Client: The target is a type II toxin-antitoxin system MqsR family toxin from Bacillales: MPRIAEPREIIDFLTAVKHVAARPGGFDLIPRKETLNVLAEHGWGRSFPRTVVRSLTIRNYSHTDADRDRPGEIWVFGTRIQSVSFYIKLKLDRVDGRHMVRCLSFHPEREGMEPLRFPYQVP

The starting nanobody, numbered sequentially along its chain, is: QVQLVESGGGLVQAGGSLRLSCVVSGSISGILNVGWYRQAPGKQRELVAAIDVDGVTYYVDSVKGRFTISKDNAKKTVYLQMNSLKPEDTADYFCNLAIFSETIKHVWGQGTQVTVSS

A model of the two together, with the target as the first chain:
Amino acid sequence: MPRIAEPREIIDFLTAVKHVAARPGGFDLIPRKETLNVLAEHGWGRSFPRTVVRSLTIRNYSHTDADRDRPGEIWVFGTRIQSVSFYIKLKLDRVDGRHMVRCLSFHPEREGMEPLRFPYQVP
Amino acid sequence: QVQLVESGGGLVQAGGSLRLSCVVSGSISGILNVGWYRQAPGKQRELVAAIDVDGVTYYVDSVKGRFTISKDNAKKTVYLQMNSLKPEDTADYFCNLAIFSETIKHVWGQGTQVTVSS
Repeated sequence: MPRIAEPREIIDFLTAVKHVAARPGGFDLIPRKETLNVLAEHGWGRSFPRTVVRSLTIRNYSHTDADRDRPGEIWVFGTRIQSVSFYIKLKLDRVDGRHMVRCLSFHPEREGMEPLRFPYQVP
Repeated sequence: QVQLVESGGGLVQAGGSLRLSCVVSGSISGILNVGWYRQAPGKQRELVAAIDVDGVTYYVDSVKGRFTISKDNAKKTVYLQMNSLKPEDTADYFCNLAIFSETIKHVWGQGTQVTVSS
């Protein structure tokens, strides 16, 4: 069951993500079918998701899930790109002694997915 | 070592204004964000406002439109301008610096008391 993080946690997470993603090798786009398909469909390079992630704020936050397979949490955000709601899953991970941002999902929101919530978006 | 020193608190009547300052001193790398928190008697410490290195701000709903967080990088100072103060804003106000190293670490100031009388 997903949780809604407090603003402090979200701000810390996002600012850490932006800090780590600015480093060489700090951003890892997981090559999932849906993610690669949407990049190809729009002619976007694999660096485009990093650019979007760097622009996220607490207003884009949806919810936080436990990673069922590994330690840590998965942070879900949403943003509109060309009038389409995108579903973005991020994890701040540590591999071989180095921090990196895992972008686990970057694709349009679809029916049957856990809905985007936006608890801190001002109407 | 990093140190935070708050100032600018005091006694003010409702409707009045105060400007809090947080001076950051010492050798700093890995700054993520700076926040103002407050704690009223018998309550838990709560985030009031935050600002990141890019200048992106956040405010809790109860202070939106009345409080403004800002920074002066040259002076290594973060400000909280508090306007239209209400008695419910009475609290001890703390500056907080979030730093990324191995993990996210938080540095706290000593606090500055704000008392708003009716």

Consultant: Every structure and binding verdict here comes from computational prediction rather than measurement.

Client: Binder Ser101 only grazes target His99. If we introduce p.Ser101Thr, should we expect an improvement?

Consultant: No, expect no meaningful change. Threonine grazes the same residue, so its extra methyl seems to add little. The starting design remains the parent, the design each step builds on.

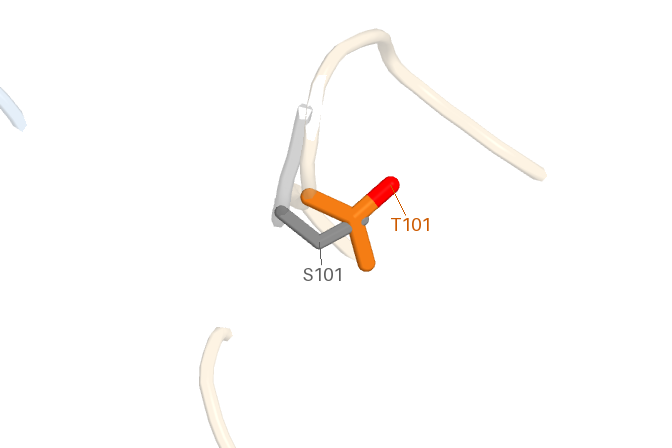
The p.Ser101Thr site, with no target residue near enough to draw; close-ups show old side chains in gray, new ones in orange and target residues in blue. Only one of the repeated predictions is pictured each time, with dashes for its possible hydrogen bonds; the description keeps to bonds found in a majority of the models.

Client: Binder Asn33 rests against target Ile11 and hydrogen-bonds to target Asp12 and Thr15. Does p.Asn33Asp make a better or a worse binder?

Consultant: A worse one, by prediction. Aspartate keeps the Ile11 contact and gains a salt bridge and backbone hydrogen bond with target Arg8, but sits close to target Asp12. Repulsion between the two acids may outweigh those gains.

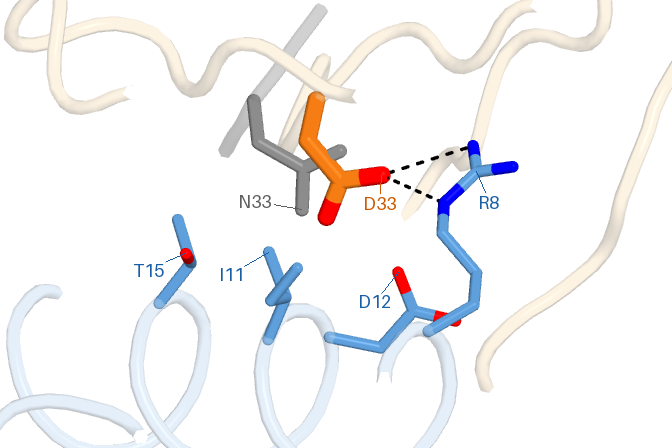
The p.Asn33Asp site with target Arg8, Ile11, Asp12 and Thr15.

Client: Binder Ala50 brushes target Ile11, while binder Thr57 has no steady contact. Should p.Ala50Lys with p.Thr57Ala make it stick better?

Consultant: No, predicted binding is far worse, and no reliable binding arrangement emerges. A long, charged lysine may fit poorly beside that hydrophobic residue, though either substitution could be responsible.

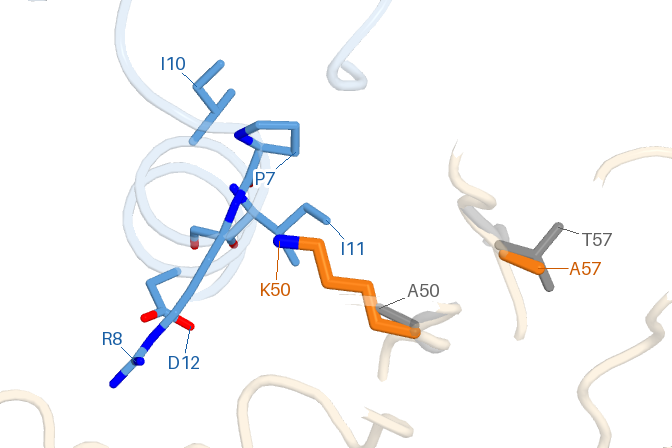
The p.Ala50Lys and p.Thr57Ala variant overlaid on the parent's pose, with target Pro7, Arg8 and Ile11.

Client: Binder Leu32 lies against target Thr15, Ala16 and His19, and binder His106 hydrogen-bonds to target Arg8 and Asp12. Which way should p.Leu32Val with p.His106Asn shift affinity?

Consultant: Downward; affinity likely drops sharply. The nanobody cannot be placed with confidence. Both side chains get shorter and may no longer reach their partners well.

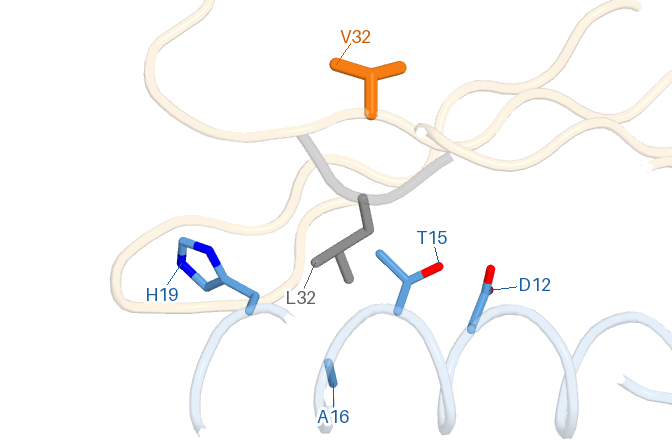
The p.Leu32Val site with target Asp12, Thr15, Ala16 and His19.

Client: Binder Tyr58 covers target Pro7, Ile11 and Ile58, while binder Ile104 meets target Asp12 and Ala16. Should we expect improvement from p.Tyr58Lys with p.Ile104Pro?

Consultant: No, expect a steep decline, with no trustworthy model of the complex. Lysine brings charge to a hydrophobic patch and proline may distort CDR3, but their effects cannot be separated.

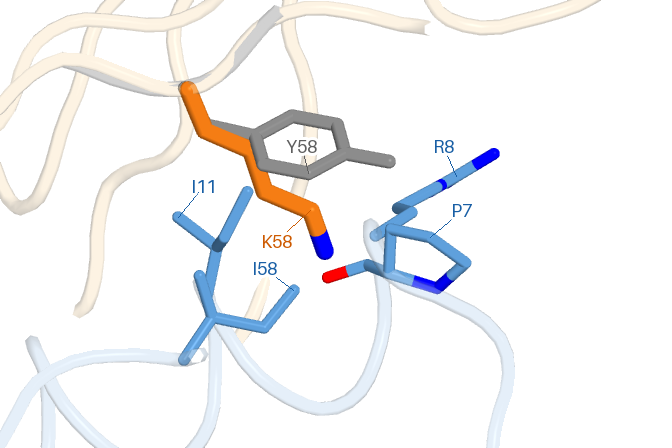
The p.Tyr58Lys substitution overlaid on the parent's pose, with target Pro7, Arg8, Ile11 and Ile58.

Client: Back at binder Ser101, with its glancing contact to target His99, is p.Ser101Arg better or worse?

Consultant: It gives a better predicted binder, which becomes the parent. Arginine itself holds no steady target contact, but binder Asn33 and Tyr37 gain hydrogen bonds to target Arg8, and binder Leu47 settles against it. The benefit may be indirect, perhaps through loop shape.

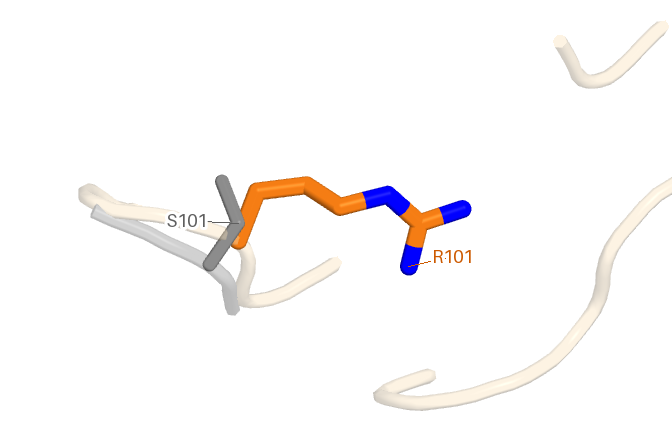
The p.Ser101Arg site, with no target residue near enough to draw.

Client: Binder Leu32 touches target Thr15, Ala16 and His19, and binder Ala50 skims target Ile11. Would you expect p.Leu32Ile with p.Ala50Val to tighten binding?

Consultant: No, modelled binding weakens. Isoleucine loses target His19, while valine presses against target Arg8 and Ile11. Binder Asn33 also loses target Ile11 and Thr15, so the new branched side chains may disturb the neighboring fit.

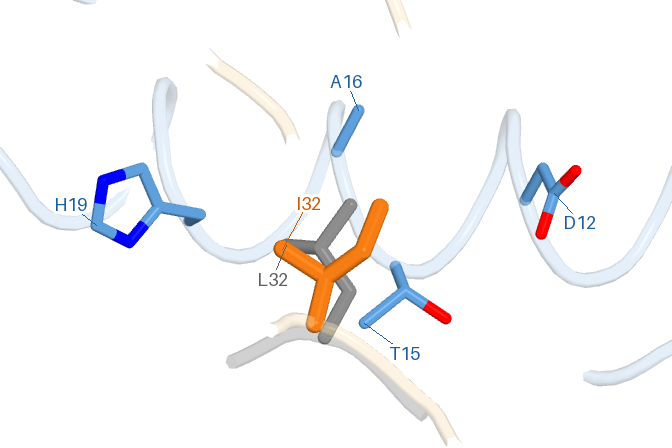
The p.Leu32Ile site with target Asp12, Thr15, Ala16 and His19.

Client: Binder Gly35 just reaches target Arg8, and binder Phe100 nestles among target Ala16, His19, Val20 and His99. Where should p.Gly35Ser with p.Phe100Val move affinity?

Consultant: Far downward, the prediction says, and the binding geometry becomes uncertain. Valine may be too short to replace the ring, or serine may crowd the space by target Arg8.

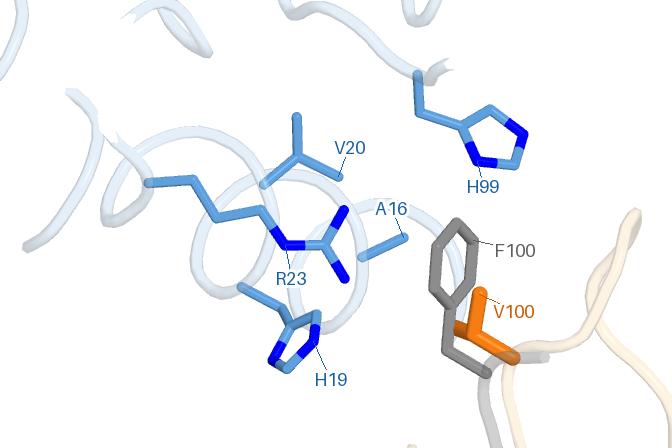
The p.Phe100Val site with target Ala16, His19, Val20 and His99.

Client: Binder Tyr58 sits on target Pro7, Ile11 and Ile58. If we introduce p.Tyr58Leu alone, should the binder improve?

Consultant: No, expect a large decline. Leucine touches the same residues, so the contacts do not explain the loss. Perhaps this patch suits a broad, flat ring, and hydrophobicity alone is insufficient.

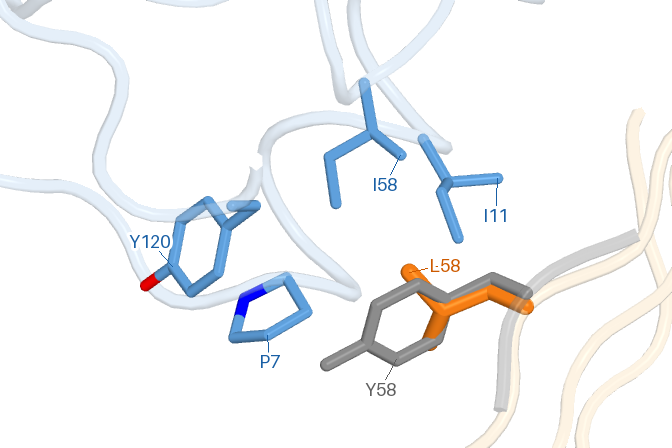
The p.Tyr58Leu site with target Pro7, Ile11, Ile58 and Tyr120.

Client: Binder Phe100 contacts target Ala16, His19, Val20 and His99, and binder His106 now hydrogen-bonds to target Asp12. Does p.Phe100Asn with p.His106Gln help or hurt?

Consultant: The predicted binder is much worse and finds no convincing placement. Polar asparagine probably suits that largely nonpolar surface poorly, and glutamine may miss histidine's hydrogen bond.

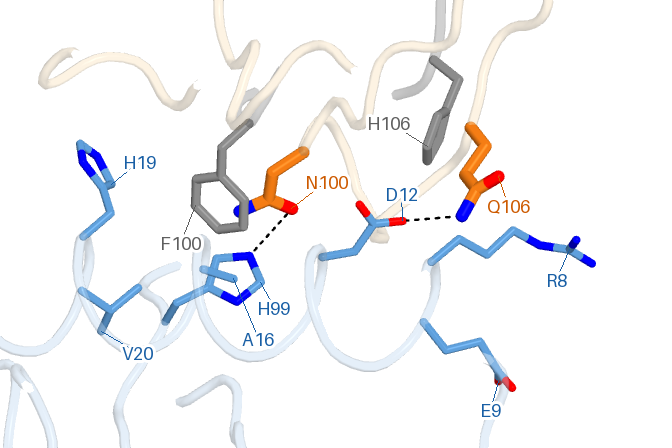
The p.Phe100Asn and p.His106Gln sites with target Arg8, Asp12, Ala16, His19, Val20 and His99.

Client: Given binder Leu32's contacts with target Thr15, Ala16 and His19, should p.Leu32Val by itself make it stick better?

Consultant: No, computed binding is far worse. Valine keeps target Thr15 and His19 but loses Ala16, and the target Arg8 contacts gained with p.Ser101Arg disappear. Leucine's length and shape may help seat the surrounding interface.

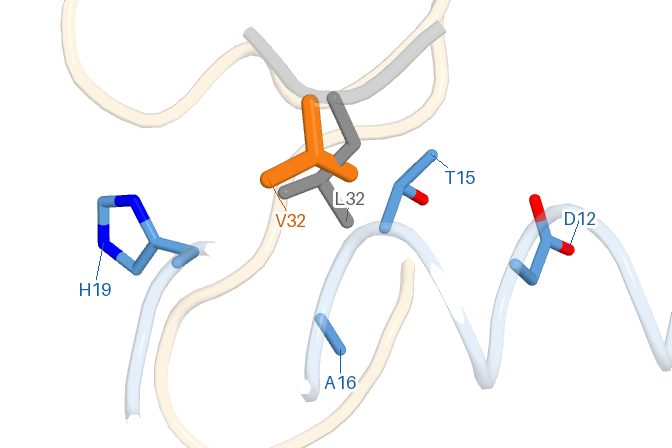
The p.Leu32Val site with target Asp12, Thr15, Ala16 and His19.

Client: Binder Ile104 leans on target Asp12 and Ala16. Predict the direction in which p.Ile104Asp shifts affinity.

Consultant: Downward; a large drop is likely. Aspartate makes no lasting contact, and binder Glu102 loses its backbone hydrogen bond with target His99. The substitution probably sacrifices packing while bringing an unwelcome negative charge toward target Asp12.

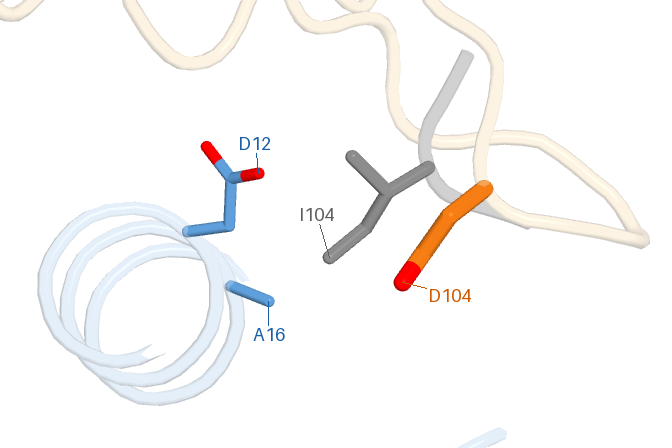
The p.Ile104Asp site with target Asp12 and Ala16.

Client: Binder Ala50 lightly touches target Ile11, and binder Asp52 rests on target Thr15. Should we expect a gain from p.Ala50Ile with p.Asp52His?

Consultant: No, expect a severe decline, without a dependable bound structure. Both replacements are bulkier and may crowd the target helix.

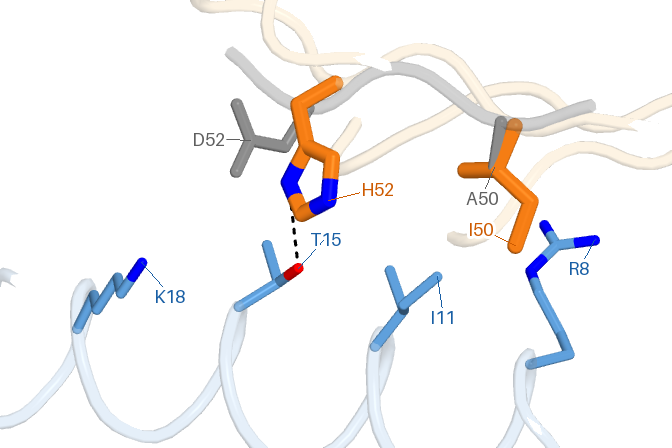
The p.Ala50Ile and p.Asp52His sites with target Arg8, Ile11, Thr15 and Lys18.

Client: Binder Asn96 hydrogen-bonds to target Arg8, including through backbone. Does p.Asn96Arg make a better or a worse binder?

Consultant: Neither; it is predicted to stay comparable, so the parent stands. Arginine forms a salt bridge with target Asp12, but the hydrogen bonds from binder positions 33, 37 and 96 to target Arg8 vanish. Gain and loss plausibly cancel.

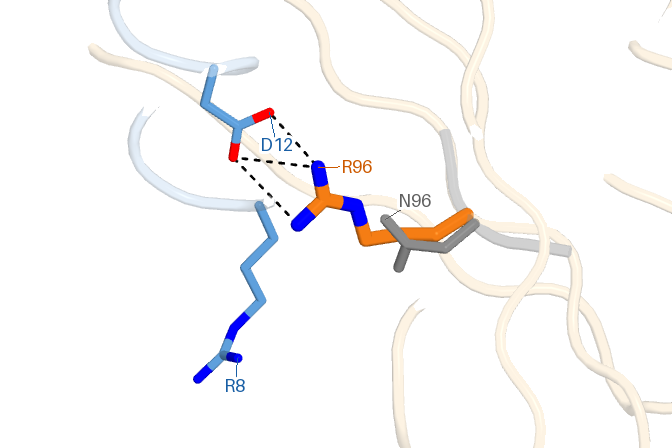
The p.Asn96Arg site with target Arg8 and Asp12.

Client: Binder Tyr58 contacts target Pro7, Ile11 and Ile58, and binder Ile104 contacts target Asp12 and Ala16. Is p.Tyr58Arg with p.Ile104Val expected to strengthen binding?

Consultant: No, predicted binding is much poorer, and no clear docking emerges. Losing the ring is a plausible cause, given p.Tyr58Leu, but the shorter valine may contribute.

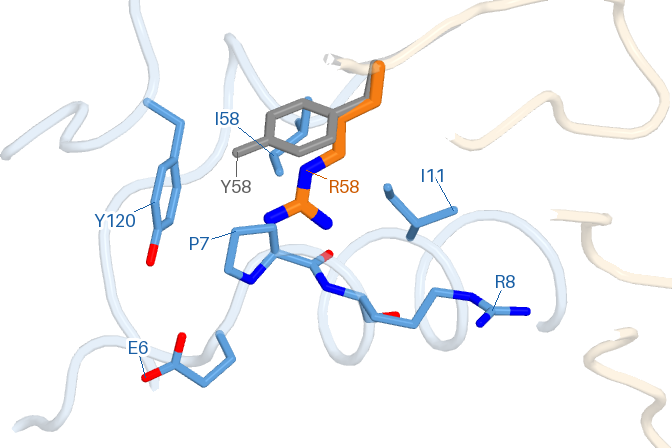
The p.Tyr58Arg substitution overlaid on the parent's pose, with target Pro7, Arg8, Ile11 and Ile58.

Client: Which way should p.Ile104Ala move affinity, as it trims the side chain facing target Asp12 and Ala16?

Consultant: Sharply downward in the prediction, leaving the binder's position unresolved. Alanine adds no charge, which suggests that isoleucine's nonpolar bulk matters in itself.

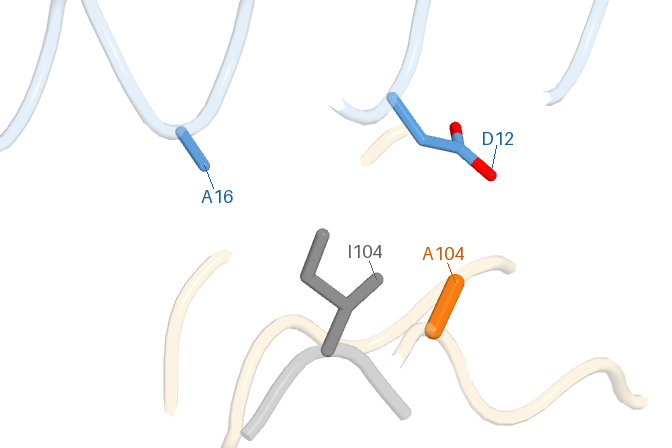
The p.Ile104Ala site with target Asp12 and Ala16.

Client: Binder Asn33 hydrogen-bonds to target Arg8, Asp12 and Thr15 and touches Ile11; binder Phe100 meets target Ala16, His19, Val20 and His99. Should p.Asn33Thr with p.Phe100Leu improve the binder?

Consultant: Yes, improvement is expected, and both join the parent. Threonine keeps the hydrogen bonds to target Arg8 and Asp12 and fits against the latter, while leucine retains only target His99. Binder Ala98 now touches target Asp12, binder Arg101 gains a backbone hydrogen bond with target His99, and binder Glu102 reaches target Arg94. Although some packing is lost, CDR3 may settle more favorably. Neither substitution can be credited alone.

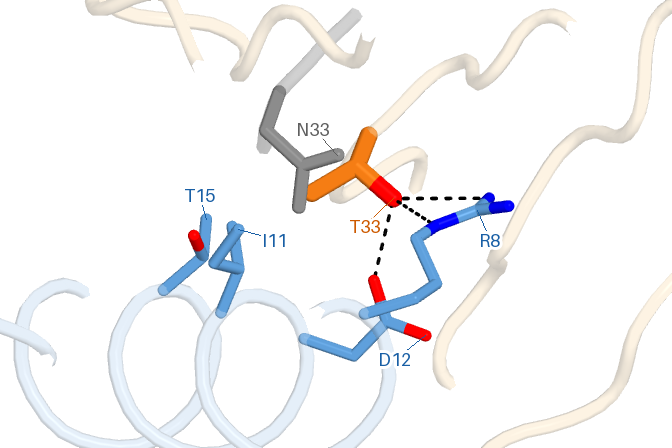
The p.Asn33Thr site with target Arg8, Ile11, Asp12 and Thr15.

Client: Binder Thr33 hydrogen-bonds to target Arg8 and Asp12, and binder Asn96 to that same arginine. Is p.Thr33Tyr with p.Asn96Glu better or worse?

Consultant: Worse, as modelled, so neither is kept. Tyrosine lies along target Ile11, Asp12 and Thr15 and hydrogen-bonds to Asp12, while glutamate forms a salt bridge with target Arg8. These favorable-looking contacts do not explain the decline, though losing the earlier hydrogen bonds to Arg8, or binder Ala98's packing, may matter.

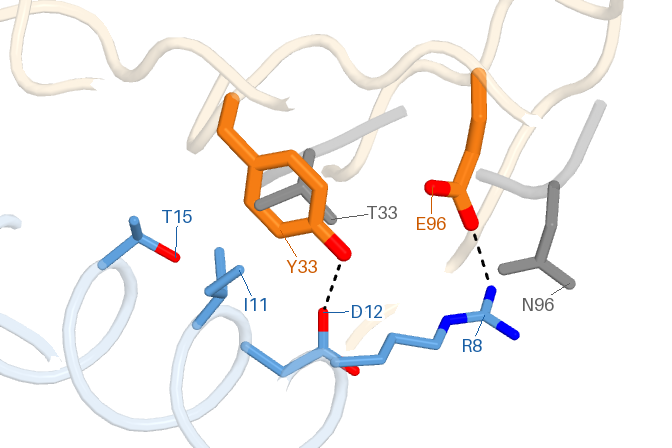
The p.Thr33Tyr and p.Asn96Glu sites with target Arg8, Ile11, Asp12 and Thr15.

Client: Which design comes out best overall?

Consultant: The one carrying p.Asn33Thr, p.Phe100Leu and p.Ser101Arg, which has a confidently modelled interface and is predicted to be far better than the start: QVQLVESGGGLVQAGGSLRLSCVVSGSISGILTVGWYRQAPGKQRELVAAIDVDGVTYYVDSVKGRFTISKDNAKKTVYLQMNSLKPEDTADYFCNLAILRETIKHVWGQGTQVTVSS

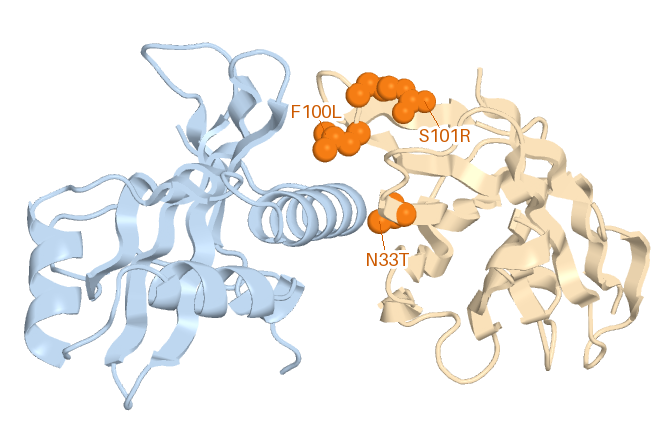
The whole final complex, with the target pale blue, the binder pale orange and side chains that differ from the start as orange spheres.

Client: What does this target want from a binder?

Consultant: The predictions favor a hydrogen-bond network around Arg8 and Asp12 on the target helix, supplied by binder Thr33, Tyr37, Asn96 and His106. Around it they favor closely fitted packing: binder Leu32 on target Thr15 and Ala16, the ring of binder Tyr58 on target Pro7 and Ile11, and the nonpolar bulk of binder Ile104. In CDR3, they favor binder Leu100, seen only together with Thr33, and backbone hydrogen bonds from binder Arg101 and Glu102 to target His99.

They argue against shortening binder Leu32 or Ile104, removing the ring at binder position 58, or placing an acid at binder position 33 or 104, near target Asp12. Larger residues at binder position 50, and valine or asparagine at 100, also fare poorly, though only paired substitutions support that. No step that adds a salt bridge improves predicted binding, so preserving the fit and the hydrogen bonds appears to matter more than pairing charges.